Q: The target is a DUF721 domain-containing protein from a Gammaproteobacteria bacterium: MKKISSFLPKHVINKQDLLTHINTQLNHILEDKLKTKVTITSIKDNILIVFCEDSSVATLMRFEKHRYLKLLNQNSRIKILDMKICI

The starting antibody Fv is: VH: QVHLVQSGAEVKEPGSSVTVSCKASGGSLSGHLTSWVRQAPGQGLEWMGGIIPHFEKATSAQRFQGRVTFTADESTTTVYMDLSSLRSDDTAVYYCARHQLFWAPSDTTSLTLHIGSWGQGTLVTVSS VL: EIVMTQSPATLSLSSGERATLSCRASRSIGNELAWYQQKPGQAPRLLIYDASTRATGFSARFAGSGSGTEFTLTISSLQSEDSAIYYCQQYYDGRSLTFGQGTKVEIK

Computed backbone of the complex, before any changes:
Amino acid sequence: MKKISSFLPKHVINKQDLLTHINTQLNHILEDKLKTKVTITSIKDNILIVFCEDSSVATLMRFEKHRYLKLLNQNSRIKILDMKICI
Amino acid sequence: QVHLVQSGAEVKEPGSSVTVSCKASGGSLSGHLTSWVRQAPGQGLEWMGGIIPHFEKATSAQRFQGRVTFTADESTTTVYMDLSSLRSDDTAVYYCARHQLFWAPSDTTSLTLHIGSWGQGTLVTVSS
Amino acid sequence: EIVMTQSPATLSLSSGERATLSCRASRSIGNELAWYQQKPGQAPRLLIYDASTRATGFSARFAGSGSGTEFTLTISSLQSEDSAIYYCQQYYDGRSLTFGQGTKVEIK
């Protein structure tokens, strides 16, 4: 009987692990009231795709974007070049 | 569509402080960035900083750090700029300016921060 | 801090001529640039945002272009009401929203 993980391609496992790591790092940076309102859903060409619950959250993320990128890059497994903020 | 009305002109002594108010009607300030921009006589526009009232998130330009404070009263839809330790070169027109929250494009990644609405300006004169 | 440099300082032209205003950023800002028009005794007014999108209420005579570090505002047929000071502003970094020093457009 094989474990379910043995059927997944290695790059899929690594990407899911990377997303989990970066979302955890972002969660440590965010204020408590924001922690359930922002999610990194994918990474494309070292750019984070970030979904926000509403326009107010998106405005704050756009305002803080470069500060968050600096903090995320301090402990990142990859170089994060930018984030695209979506609603 | 949002209309910004600022408090009236002020004449201040060097070393004193000033508070300029900016009240919105026809729209909200809560989840928007509102900036303060000043213009000395015959000079260009100078960004001073701003606030996002909902999060009480404020920032200031480095040259004003320690002298300027931005606050908001959401119950009156009003933002405030307090500038302390006034000098003669602080004589200027002070504008509040609400940034556009978003535009309705085909792409959700185009969240803009351009200024969409300006207040009428408040002249603050610091006498010598 | 991102420095915005405008040129020329003053542009004096006849009615009907084509005006070309330049704005240069000290680093790449993508397309996150606005142009504002300010007439004497008035607050500034949004003219162009996202480098090339014209604000409501401005004639198609106004066109913005550029990306990265080099941006241009063009007025294709200068009219007397276009006499004003034009400012560019970058909003690449939400914590620092710097303006250029302005270009004054005059009608001879």

A: All structures and binding outcomes here are computed predictions, not experimental measurements.

Q: I number each chain sequentially, marking heavy and light residues H: and L: and leaving target residues unprefixed. H:I52 in CDR-H2 rests against L60 and F63. What does H:I52F do?

A: The mutant ranks far worse and cannot be placed reliably on the target. The larger ring may not fit where isoleucine does.

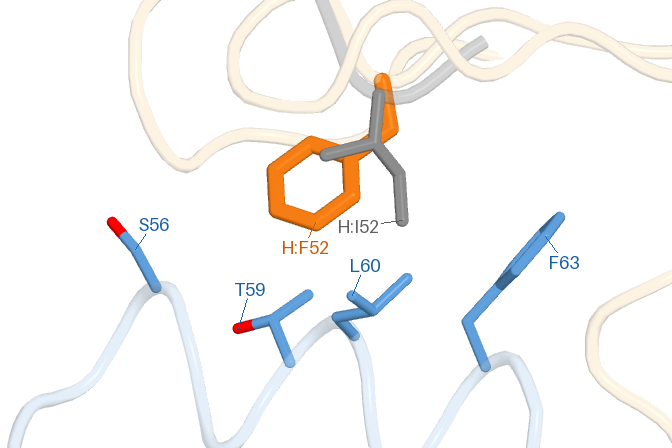
H:I52F beside S56, T59, L60 and F63, with the old side chain gray, the new one orange and target residues blue. Only one of the repeated predictions is pictured each time, with dashes for its possible hydrogen bonds; only those that persist from model to model count as bonds in the text.

Q: H:S110 in CDR-H3 has no consistent target partner. How does H:S110D fare?

A: It ranks better and becomes the template, the design that subsequent substitutions build on and are compared with. Aspartate has no consistent partner in this model either, so contacts leave the gain unexplained.

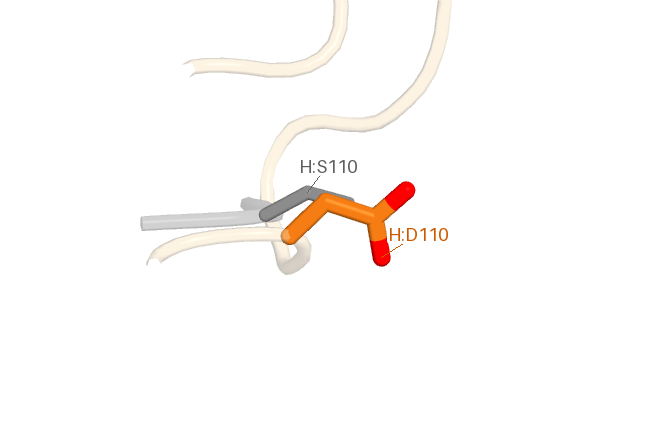
H:S110D, with no target residue near enough to show.

Q: L:Y92 in CDR-L3 lies against H66 and makes backbone hydrogen bonds with R62 and H66. What about L:Y92H?

A: It is predicted to be deleterious. Histidine keeps those contacts and adds a hydrogen bond to H66, while L:E32 gains a salt bridge with K65 and H:L111 loses its packing against R62. These shifts do not clearly explain the decline.

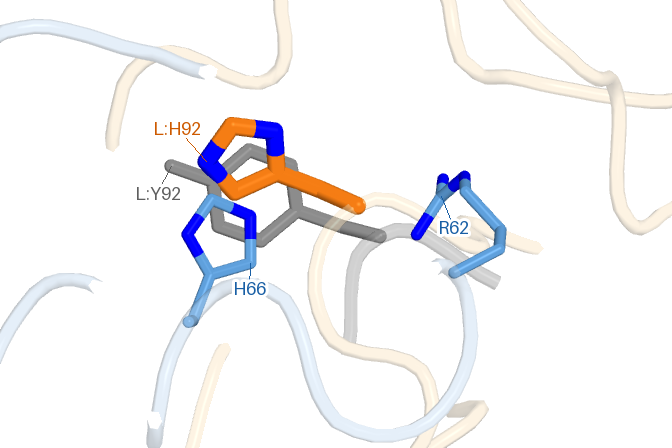
L:Y92H with target R62 and H66.

Q: Nearby, L:G94 only grazes R62 and F63. What happens with L:G94N?

A: This ranks better and joins H:S110D in the template. Asparagine settles against F63, and H:L113 meets T59. The added packing may outweigh what goes: backbone hydrogen bonds from H:G31 to T59 and L:Y92 to R62, and H:L111's packing against R62.

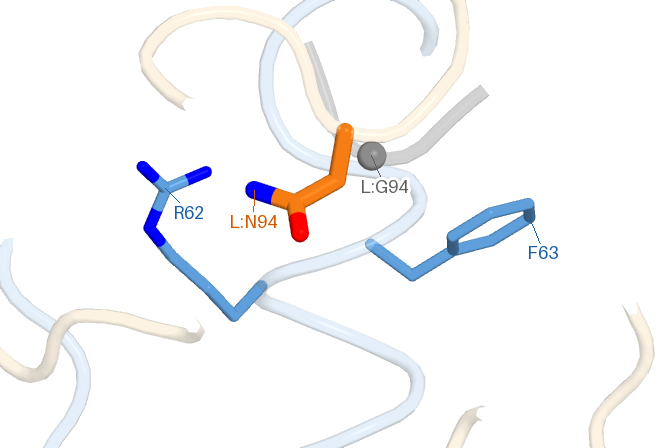
L:G94N with target R62 and F63.

Q: H:F55 in CDR-H2 touches K33, L34, S56, V57 and L60. How does H:F55G compare?

A: It ranks far worse, with no dependable binding arrangement predicted. Glycine probably leaves this largely hydrophobic helical patch uncovered and may loosen the loop.

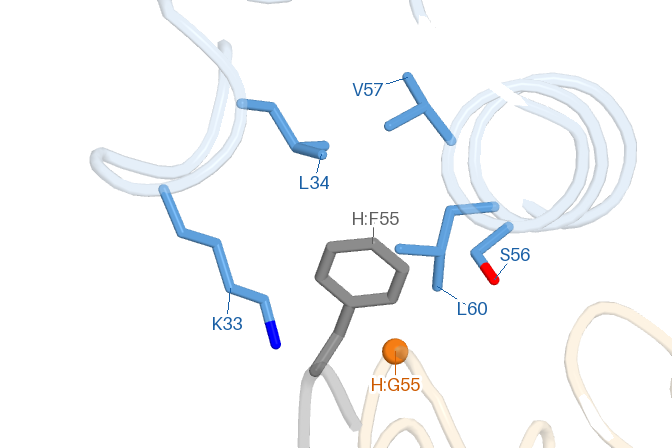
H:F55G with target K33, L34, S56, V57 and L60.

Q: H:L101 in CDR-H3 sits against S55. And H:L101F?

A: The mutant ranks worse. The ring reaches S55, A58 and I87, but contacts shift elsewhere, with H:L111 trading its backbone hydrogen bond to R62 for packing. The bulk may disturb the loop despite touching more of the target.

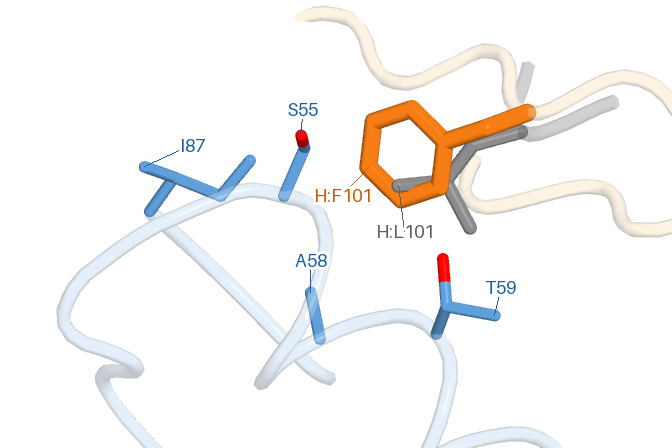
H:L101F with target S55, A58, T59 and I87.

Q: In the same loop, H:T109 contacts C86 on a target strand. What does H:T109S change?

A: It is predicted to be neutral, so the template keeps threonine. Serine holds no lasting contact, suggesting that touching C86 from here contributes little.

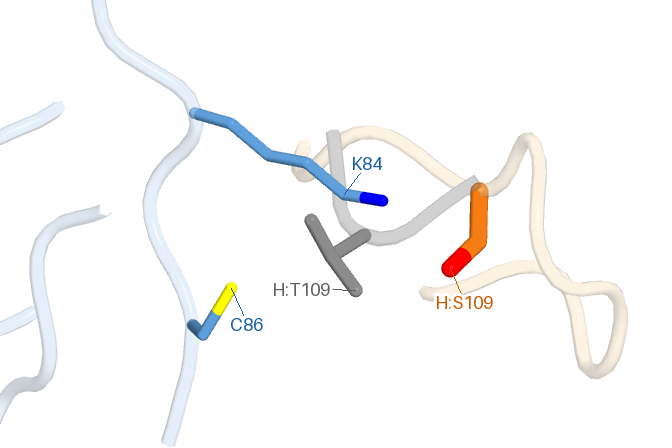
H:T109S with target K84 and C86.

Q: H:L33 in CDR-H1 leans on F63. What follows from H:L33R?

A: The prediction is strongly deleterious, and the complex has no reliable geometry. A long, charged side chain probably fits poorly among the nonpolar groups surrounding F63.

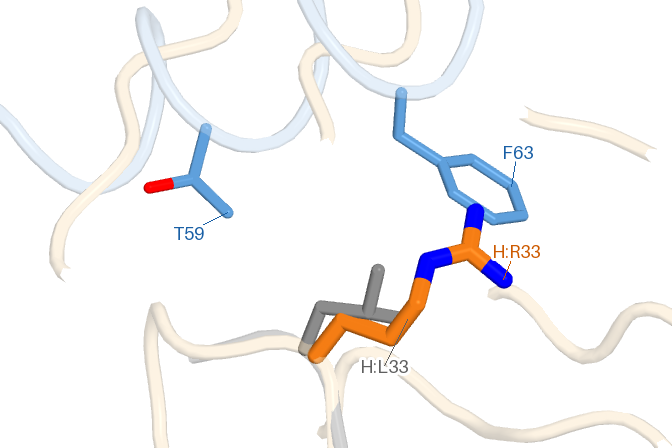
H:L33R overlaid on the template's pose, with target T59 and F63.

Q: Back at H:L101, which touches S55, how does H:L101T do?

A: It ranks far worse. Threonine hydrogen-bonds to T59 instead of resting on S55, and H:L111 picks up A58. With both a larger and a smaller replacement falling behind, leucine's shape seems to matter.

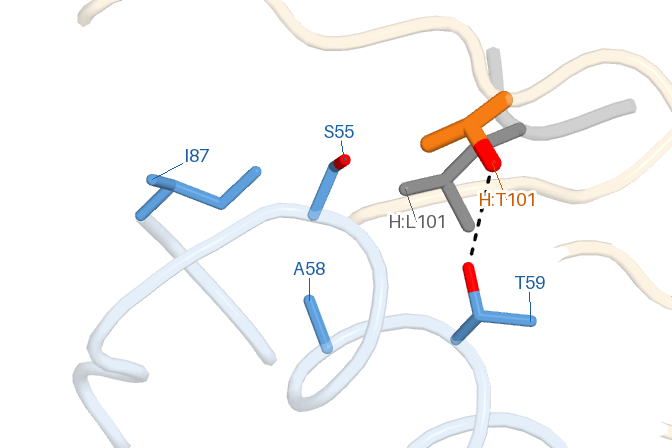
H:L101T with target S55, A58, T59 and I87.

Q: H:L111 in CDR-H3 nestles against I85 and I87 and makes a backbone hydrogen bond to R62. What about H:L111S?

A: That is predicted to be strongly deleterious. Serine retains none of these contacts, while H:F102 engages S55, A58 and T59. Losing a hydrophobic anchor on the two isoleucines probably rearranges the loop.

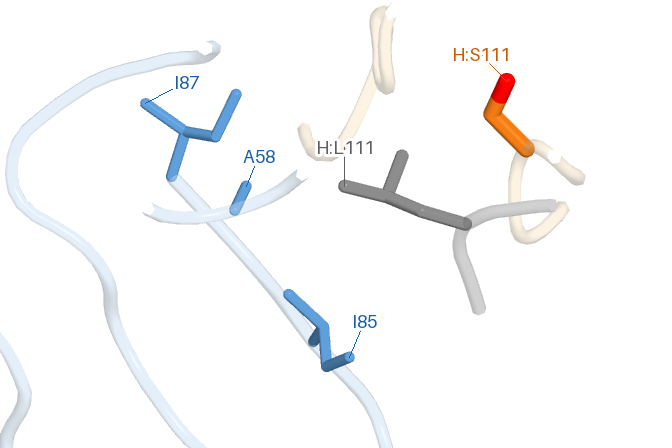
H:L111S with target A58, I85 and I87.

Q: And H:L111Q, replacing that same leucine beside I85 and I87?

A: It also ranks far worse, with the same losses and the same new H:F102 contacts. Glutamine is nearer to leucine in size, which suggests that nonpolar character is important here.

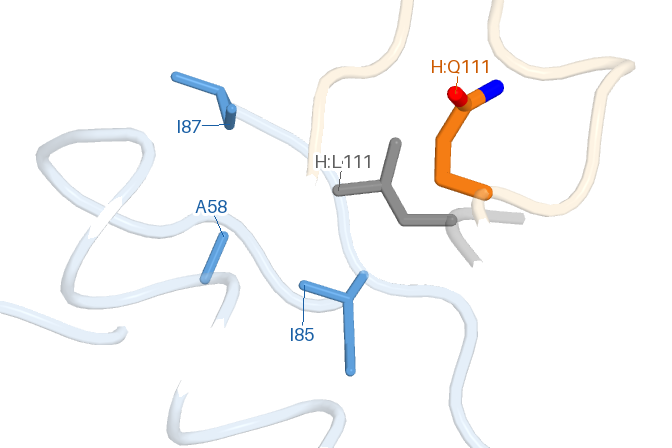
H:L111Q with target A58, I85 and I87.

Q: H:F55 spans K33, L34, S56, V57 and L60. Where does H:F55V rank?

A: Far worse than the template. Valine still touches S56, V57 and L60, but loses L34 and meets K33 only through a backbone hydrogen bond. Elsewhere, CDR-H1 gains backbone hydrogen bonds, while H:I52 leaves F63 and H:L101 leaves S55. Hydrophobicity without the ring's reach appears insufficient.

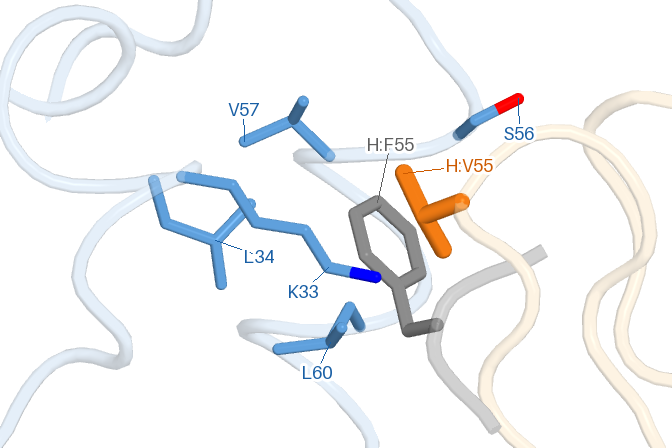
H:F55V with target K33, L34, S56, V57 and L60.

Q: In the current template, H:D110 lies against K84 and forms a salt bridge with it. What does H:D110L do?

A: The substitution is predicted to be strongly deleterious, and no trustworthy placement emerges. Leucine cannot pair with lysine's positive charge, which may account for the drop.

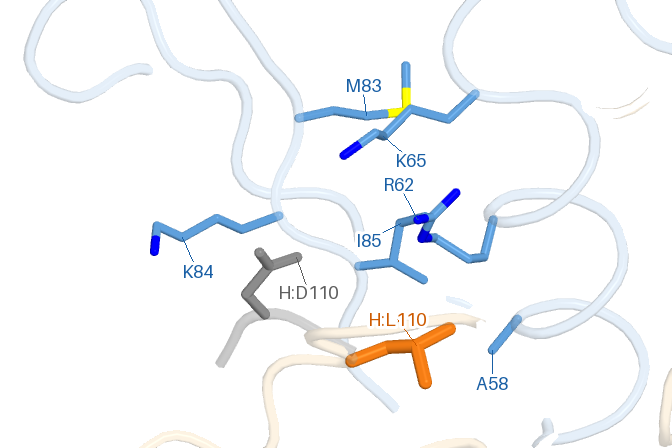
H:D110L with target A58, R62, K65, M83, K84 and I85.

Q: Returning to H:T109 and its contact with C86, how does H:T109M fare?

A: It is predicted to be beneficial and enters the template. Methionine only brushes I49, K84, I85 and C86, while H:D107 gains packing against K84. The loop may sit better along the strand, though such faint contacts leave the reason uncertain.

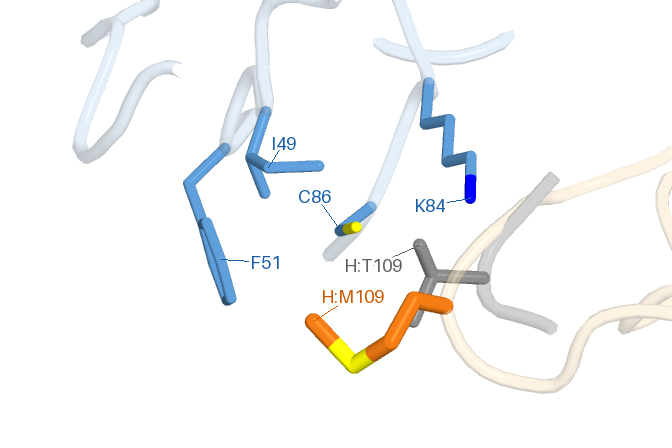
H:T109M with target I49, F51, K84 and C86.

Q: Its neighbor H:T108 makes no regular contact with the target. What about H:T108S?

A: The ranking is about the same, and threonine stays. Serine is similarly unengaged, so the lost methyl group probably matters little.

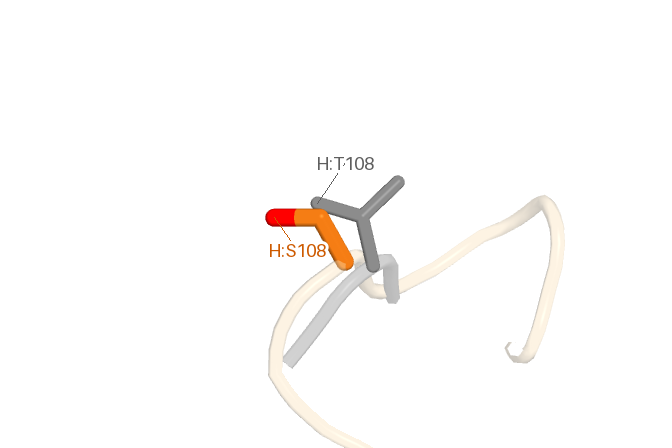
H:T108S, with no target residue close enough to draw.

Q: H:S28 in CDR-H1 also lacks a stable partner. And H:S28T?

A: It is predicted to be neutral and is not carried forward. Threonine finds no partner either, consistent with a position outside the interface.

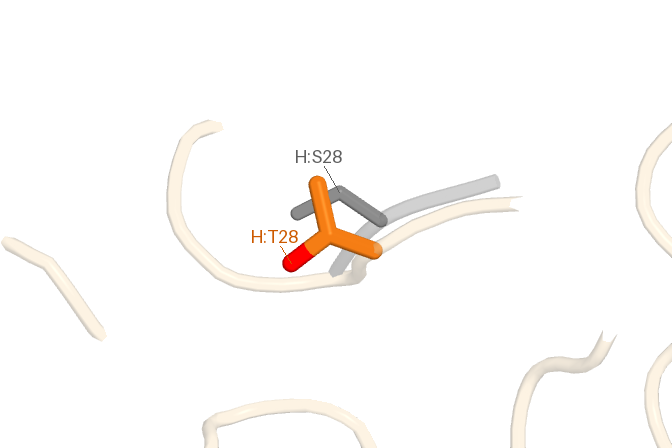
H:S28T, with no target residue in range.

Q: L:R95 in CDR-L3 touches F63 and forms a salt bridge with E64, but lies near positively charged R67. How does L:R95S compare?

A: It ranks about level, so arginine remains. Serine still touches F63, while the salt bridge and H:L111's backbone hydrogen bond to R62 disappear. Relief from repulsion by R67 may offset those losses.

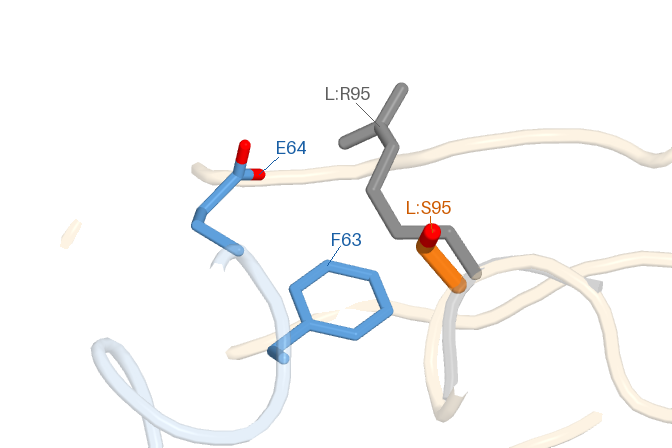
L:R95S with target F63 and E64.

Q: Which design ranks best overall?

A: The template carrying H:S110D, L:G94N and H:T109M ranks far better than the start, and its interface is predicted with confidence. Its sequence is: VH: QVHLVQSGAEVKEPGSSVTVSCKASGGSLSGHLTSWVRQAPGQGLEWMGGIIPHFEKATSAQRFQGRVTFTADESTTTVYMDLSSLRSDDTAVYYCARHQLFWAPSDTMDLTLHIGSWGQGTLVTVSS VL: EIVMTQSPATLSLSSGERATLSCRASRSIGNELAWYQQKPGQAPRLLIYDASTRATGFSARFAGSGSGTEFTLTISSLQSEDSAIYYCQQYYDNRSLTFGQGTKVEIK

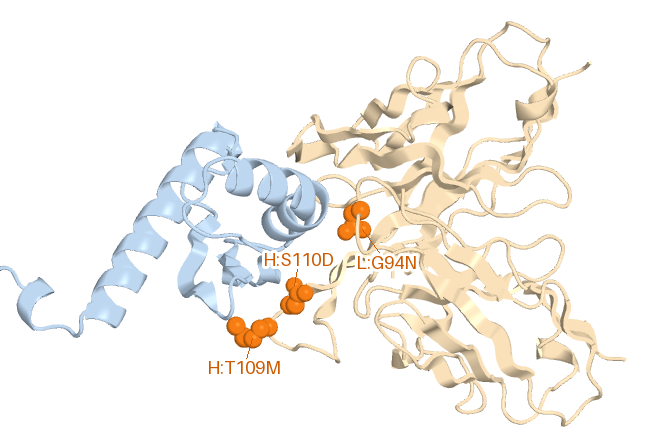
The final complex, with the target pale blue, the binder pale orange, and H:M109, H:D110 and L:N94 as orange spheres.

Q: What does this target want from a binder?

A: The predictions favor closely fitted hydrophobic side chains on its helical surface: aromatic H:F55 across L34, S56, V57 and L60, aliphatic H:I52 and H:L33 around F63, and H:L101 against S55. On the light chain, they prefer asparagine to glycine at position 94, beside F63. Salt bridges from H:K57 to E31 and E64, and from L:E32 to R62, also appear, though no mutant tests them.

Along the target's strand, they favor nonpolar H:L111 against I85, C86 and neighboring I87, acidic H:D110 near K84, and H:M109 alongside. In the final model, H:D110 hydrogen-bonds to the backbone of I85, while H:D107 supplies the salt bridge to K84.

They disfavor shrinking H:F55, enlarging H:I52, putting arginine at H:L33, making H:L111 polar, or exchanging H:D110 for leucine. Extra contacts alone are a poor guide: substitutions at H:L101 and L:Y92 add packing or hydrogen bonds and still rank worse.